# Minibinder substitutions against molybdopterin-guanine dinucleotide biosynthesis protein B

The target is molybdopterin-guanine dinucleotide biosynthesis protein B from Kurthia.

Target sequence: MGQHRRIVQVVGYQNSGKTTFVEKIIRAAVEKGLKVGAIKHHGHGGKPTSISGKDSTKHAAAGAQIAAVEGEGAVQIEWNPDVFELEKIVEVYDFLKMDWIVIEGYKQATYDKVVLLKERQDAALLELSNVILAVYWPEFPEEIIREHRSIRLEDADDAINRLVEKEGGSHAKI

Starting binder: MENLTEDEAKRRLQDFLDRNGIGLEQLEAFIDGDRVRLRLSPDPRNVSDEIIREFKEAMVLFLARFFSEDRR

Co-folded model of the target and the binder:
Amino acid sequence: MGQHRRIVQVVGYQNSGKTTFVEKIIRAAVEKGLKVGAIKHHGHGGKPTSISGKDSTKHAAAGAQIAAVEGEGAVQIEWNPDVFELEKIVEVYDFLKMDWIVIEGYKQATYDKVVLLKERQDAALLELSNVILAVYWPEFPEEIIREHRSIRLEDADDAINRLVEKEGGSHAKI
Amino acid sequence: MENLTEDEAKRRLQDFLDRNGIGLEQLEAFIDGDRVRLRLSPDPRNVSDEIIREFKEAMVLFLARFFSEDRR
């Protein structure tokens, strides 16, 4: 009776370990043979952008143009949607049959969330919708998260393995 | 393309994927303000230059329709 793809947001304030946690989820899922889609808020990351988007790139600023290049078994597509909606990217990943979708940030969205808690004031993140796990730094007061499913940061690898455990895991219940 | 609906573009992409068996291993979307950069990494076992180029074209058609606002 397996089910559908898994969608998890990783939410935390700056320097909470959010980017590292996302990368660990991706690595664990890929190692288990799952197809993984990631949505990252800081999309440039310093990576090379295109192989040769010479003319296509020039036209992107004039309107909603789509620039695309391919090379070495990969495709890169860049555009400015008229209105950005996170859910539309998720729908694209669903259509492409991703097993796992990991979303960095986007506190206002309502997917299942792992929250990273470093300082006491980060407790506000526990009030977000659909928090399924809190991962906390040693300095964070445990009594605040006692009513939540939580783990210490030092146990994050175990938590990640449990999150990506391939239950019913298969072919996305096609 | 000019008269394709979202559903037609989606169907064409689906038919392409079914016909060619192209596997996708990892997708990454980088959101920077209003700009989206999507990288799609096919399964290496299904890599041919012609197939990848056709995949790119099918994706562009689909994304163009899927991210369009309703016209007035």

Every structure here, and every gain, loss or tie in binding, is computed rather than measured.

## The second strand and second helix

The first mutant combines L40I and F66H. Binder L40, in the second strand, pairs its backbone with target V75 and packs against V75 and I77, while F66, in the second helix, lies against target K88, E91 and V92. With these substitutions, the modelled complex seems more tightly bound, and the mutant becomes the current lead. I40 keeps the pairing but loses packing. H66 keeps its neighbours and adds hydrogen bonds to E91 and the K88 backbone. A polar ring plausibly suits this charged patch, though neither substitution is tested alone.

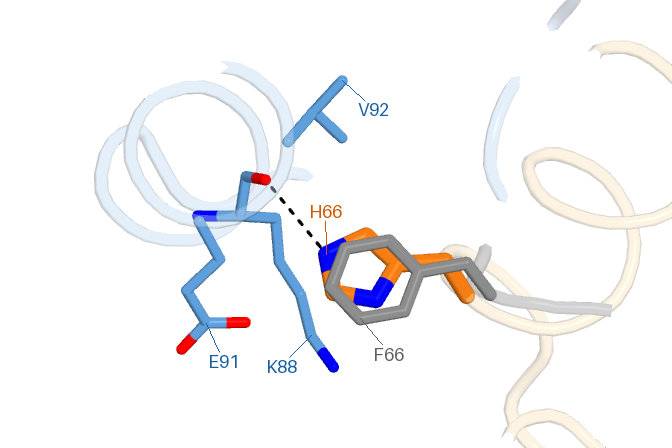
F66H beside target K88, E91 and V92, with the old side chain gray, the new one orange and target residues blue. Throughout, dashed lines are the polar contacts of just the one model drawn; the text counts only contacts that most of the models share.

Next come V36I and E69S. Binder V36 pairs with target W79 and packs against W79, P81 and F84; loop residue E69 touches target D82 and V83. The substitutions probably leave predicted binding just as tight, so the lead stands. I36 also reaches target I89, and S69 gains a hydrogen bond to D82 while losing V83. The hydrophobic site seems to have room for an extra methyl group without needing it.

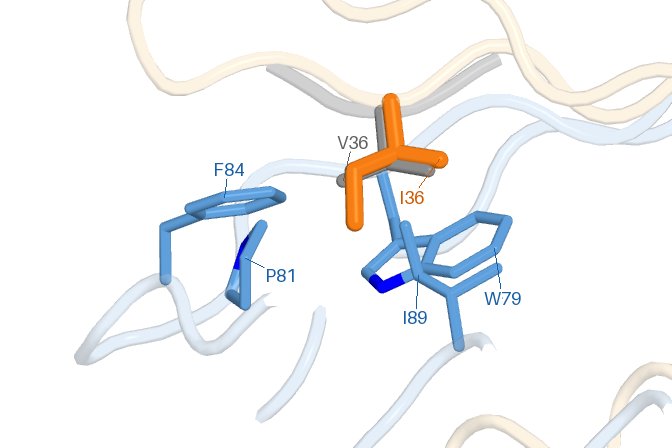
V36I with target W79, P81, F84 and I89.

## Around the target's hydrophobic helix

L24I changes a first-strand binder residue resting on target L96 and M98, and F62Y a second-helix residue against target V92 and F95. Predicted binding improves relative to the current lead, and both substitutions are carried forward. Each new residue keeps the same partners, and binder L27 regains a contact with L96 lost in the first mutant. A subtly better fit is possible, but the contacts do little to explain the gain.

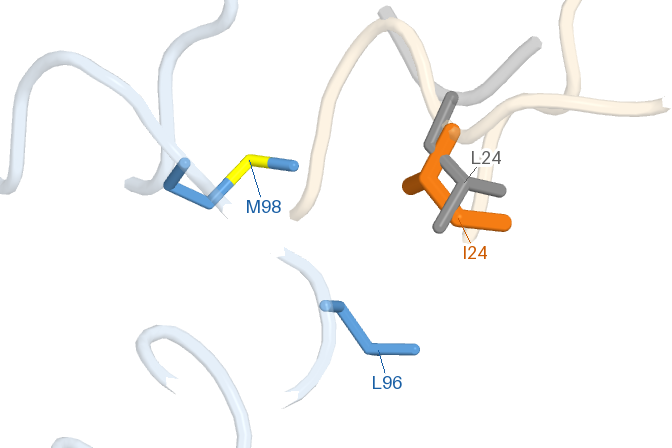
L24I with target L96 and M98.

The following mutant carries L27I and R37A. Binder L27 pairs with target V36 and A38 and packs on Y93, L96 and M98; R37 touches target P48 and Q76 and forms a salt bridge with E78. The modelled complex seems as tightly bound as the lead, which is retained. I27 preserves the leucine's contacts, whereas A37 only packs on E78 and binder L38 loses target Y93. The salt bridge appears dispensable here.

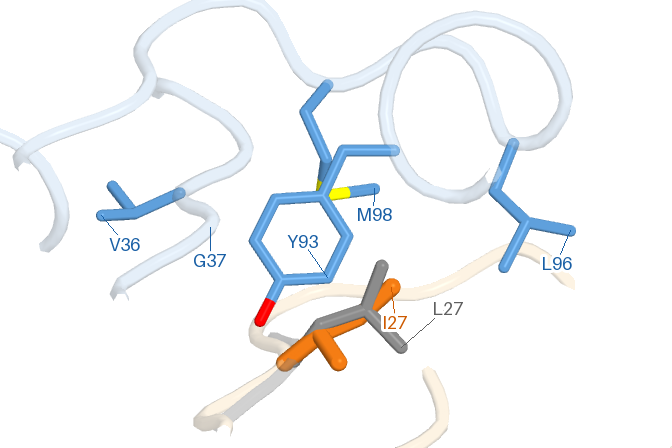
L27I among target V36, G37, Y93, L96 and M98.

A29Q and M59N are tried together. Binder A29 pairs with target A38 and K40, hydrogen-bonds to Y93 and nestles against I39 and I89; M59 packs on target L96. The pair is expected to leave the binder holding on far less tightly, and is discarded. No reliable bound arrangement emerges. Glutamine may be too large for the alanine's space, and asparagine may be too polar beside L96; either could be responsible.

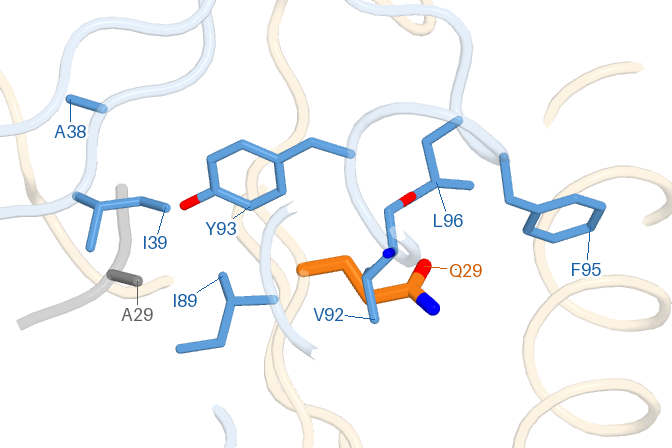
A29Q laid onto the earlier design's pose, near target A38, I39, I89, V92, Y93, F95 and L96.

## Along the paired strands

D34E alters a binder loop residue whose backbone hydrogen-bonds to target N80, and I52L a second-helix residue touching target E70. The binding prediction is unchanged, and so is the lead. E34 merely grazes target W79, N80 and P81, while L52 spreads onto G73, A74 and V75. The lost bond and added packing may offset each other, or both may matter little.

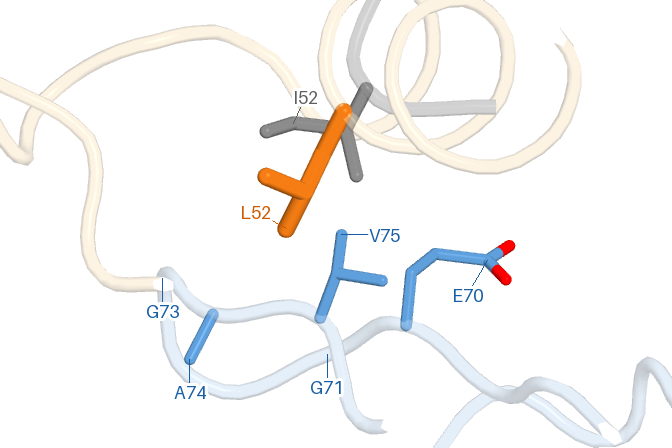
I52L with target E70, G71, G73, A74 and V75.

I24K and I40R place positive charges where the binder meets target L96 and M98, and target V75, respectively. The complex is predicted to be much more loosely bound, so neither is kept. The model finds no convincing placement for the binder. Both sites have so far held aliphatic side chains, and the likely cost is a charge forced against a nonpolar surface at one or both.

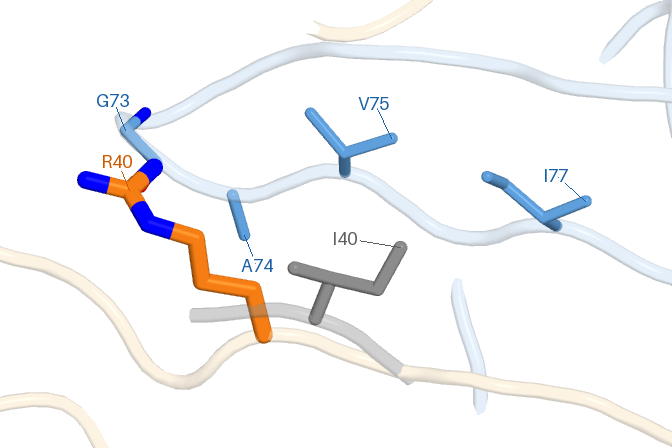
I40R near target G73, A74, V75 and I77.

I52L returns, now with F30E. Binder I52 touches target E70, and F30, in the first strand, lies on target K40 and P48. Predicted binding probably stays just as tight, leaving the lead in place. L52 again broadens its packing, but E30 only brushes K40 and forms no salt bridge with it. The aromatic ring seems inessential.

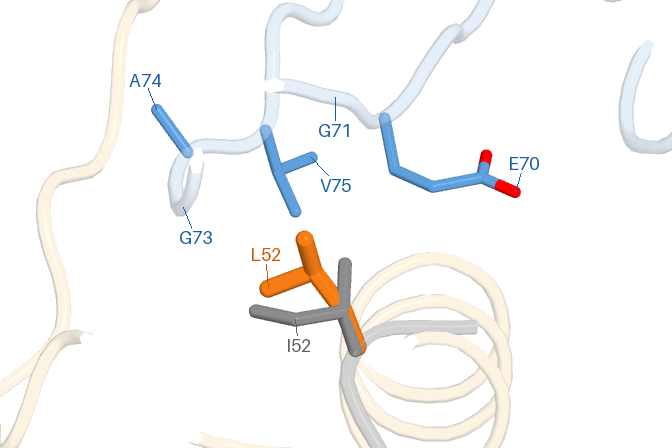
I52L beside target E70, G71, G73, A74 and V75.

Another mutant joins D34E to P44K. Binder D34 bonds to target N80 through its backbone, and loop residue P44 has no consistent partner. The computed binding is level with the current lead, which stays. This time E34 keeps the N80 bond, and K44 remains uninvolved. A backbone interaction plausibly makes few demands on the side chain.

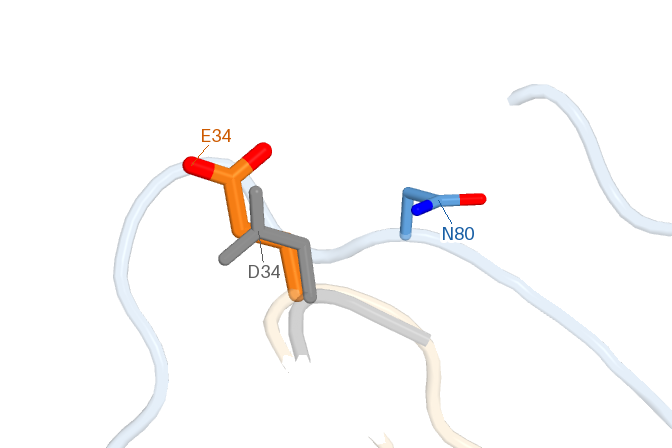
D34E next to target N80.

A29S revisits the binder alanine against target I39 and I89, alongside F67Y, whose phenylalanine packs on target W79, K88, I89 and V92. The modelled complex seems equally tightly bound, and the lead is kept. S29 retains the strand pairing and adds a hydrogen bond to target Y93, but loses I89. Y67 trades I89 and V92 for target P81. Serine's tolerance is consistent with size being the limit at position 29.

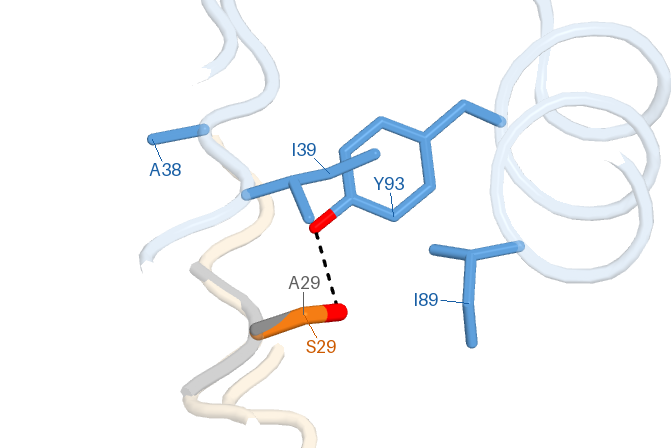
A29S with target A38, I39, I89 and Y93.

## The helices and the sheet margins

L13W enlarges a first-helix binder residue that packs on target F95, and D32H replaces a first-strand residue that hardly reaches target H42. Together they are expected to leave the binder attached much less tightly, and are dropped. W13 adds a contact with target L96 and H32 stays marginal, but binder E25 loses its backbone pairing with target V36. The bulky indole may push that end of the strand away, although D32H cannot be cleared.

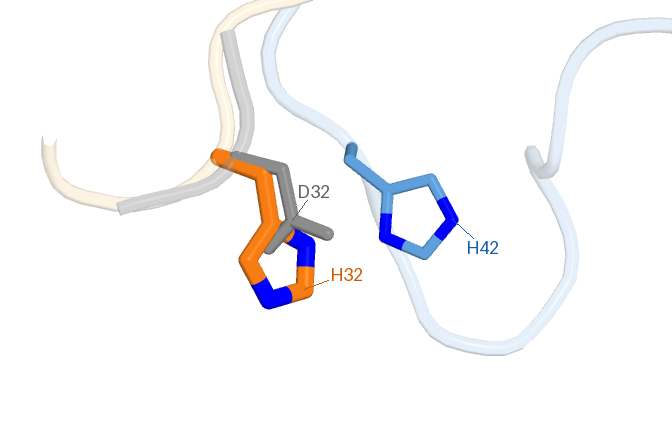
D32H near target H42.

F30L is paired with K56A. Binder F30 covers target K40 and P48; K56, in the second helix, runs along target A68, V69, E70 and V75 and makes a salt bridge with E70. Predicted binding is unchanged relative to the lead, which carries on. L30 keeps its partners and adds target H42, while A56 retains only packing on E70 and V75. This salt bridge, too, seems to contribute little.

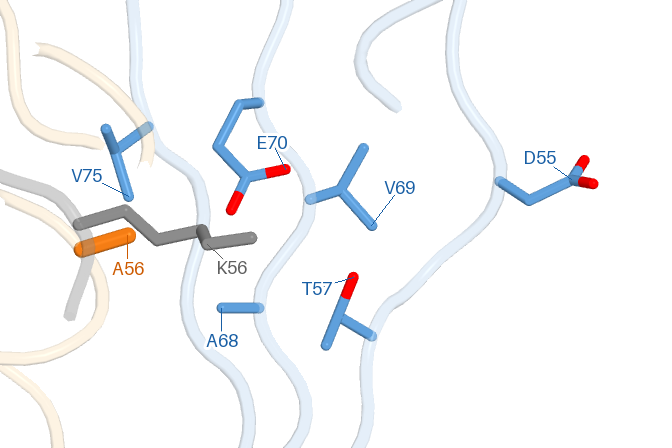
K56A with target D55, T57, A68, V69, E70 and V75.

R53K changes a binder helix residue that just skims target E70, and E69K a loop residue with no stable contact in the current lead. The complex seems just as tightly bound in the prediction, so neither is adopted. K53 stays peripheral, and K69 touches target D82 without a salt bridge. Both are probably too exposed to matter much.

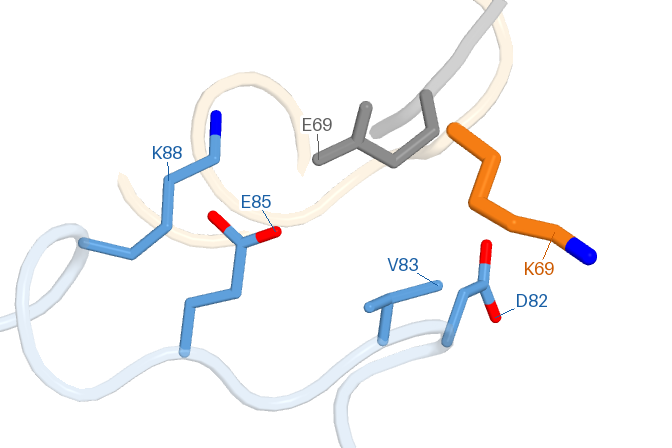
E69K near target D82, V83, E85 and K88.

## Strand side chains and nearby loops

L27I is now combined with I31V. Binder L27 sits on target Y93, L96 and M98, while I31 pairs with target K40 and H42 and packs on H41 and F84. The mutant is expected to bind about as tightly as the lead and does not replace it. Backbone pairing survives, though V31 loses H41 and binder L63 loses target W79. β-branched residues favor strands, which may explain the tolerance.

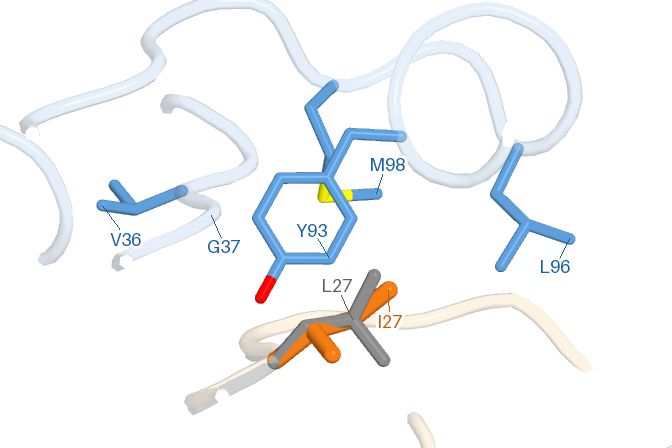
L27I with target V36, G37, Y93, L96 and M98.

I40R appears with S68L. Binder I40 pairs with and packs on target V75, and loop residue S68 scarcely touches target A62. Predicted binding is greatly weakened relative to the lead, and the mutant is set aside. Again no dependable complex is modelled. Arginine at 40 is common to this mutant and the one with I24K, making it the likelier cause, though it is never isolated.

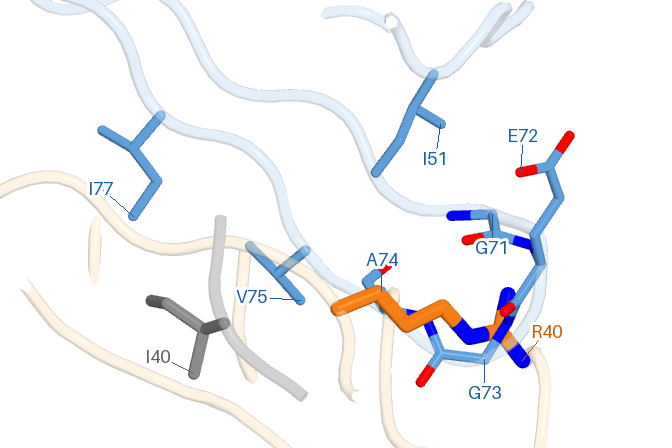
I40R laid onto the earlier design's pose, near target I51, G71, E72, G73, A74, V75 and I77.

L27I, at the target's Y93, L96 and M98 patch, is next tried with D34N, in the binder loop bonded to target N80. The modelled complex seems no more or less tightly bound, and the lead holds. I27 once more matches leucine, and N34 hydrogen-bonds to the backbone of target D82 instead of N80. This loop apparently accepts several polar arrangements.

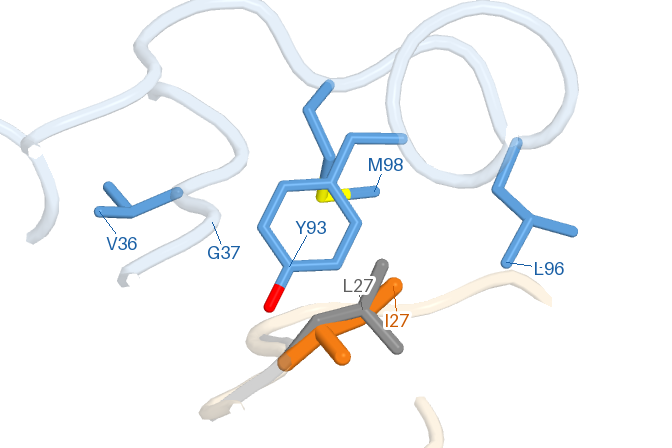
L27I against target V36, G37, Y93, L96 and M98.

I31V and I40V shorten the binder isoleucines that pack on target H41 and F84, and on V75, respectively. They probably leave predicted binding just as tight, and are not carried forward. Both valines keep their backbone pairing, although packing on H41 and V75 is lost and binder M59 gains target I77. Position 40 seems to need a compact nonpolar residue more than any particular side-chain contact.

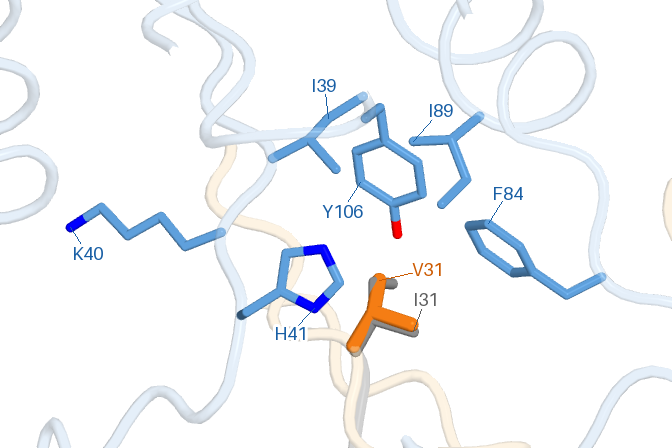
I31V with target I39, K40, H41, F84, I89 and Y106.

## What the target asks of a binder

The best design carries L24I, L40I, F62Y and F66H. It is predicted to bind more tightly than the starting binder, with a confidently modelled interface.

Final binder: MENLTEDEAKRRLQDFLDRNGIGIEQLEAFIDGDRVRLRISPDPRNVSDEIIREFKEAMVLYLARHFSEDRR

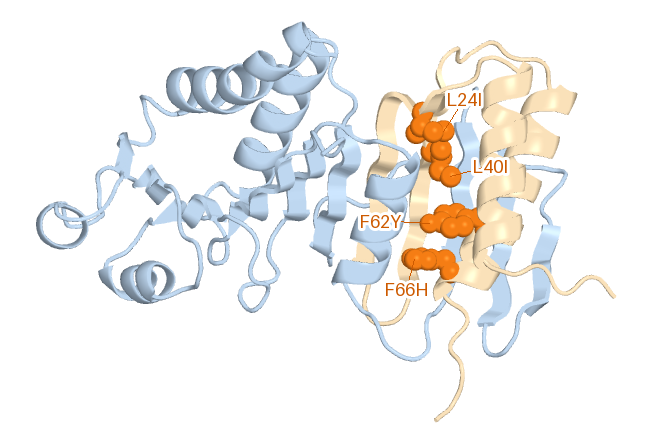
The final complex, with the target pale blue, the binder pale orange and side chains that differ from the start as orange spheres.

The predictions favor preserving backbone pairing along both binder strands: positions 25, 27, 29 and 31 with target V36, A38, K40 and H42, and positions 36, 38 and 40 with target W79, I77 and V75. They favor aliphatic side chains at binder 24, 27, 31, 36 and 40, and a small one, alanine or serine, at 29.

Over the target's V92, F95 and L96, the best model keeps binder L13, M59, L63 and F67 nonpolar. It also has tyrosine at 62 and histidine at 66, the latter hydrogen-bonding to target K88 and E91, though each arrived with a partner substitution. Binder positions 30, 34, 44, 52, 53 and 69 look permissive, and the salt bridges from 37 and 56 appear optional.

The predictions most consistently disfavor arginine at 40. They also advise caution with I24K, A29Q, M59N, L13W, D32H and S68L, each seen only in a pair with much weaker predicted binding. Charge or bulk in the closely packed nonpolar sites is the likeliest hazard, and extra contacts alone do not guarantee a predicted gain.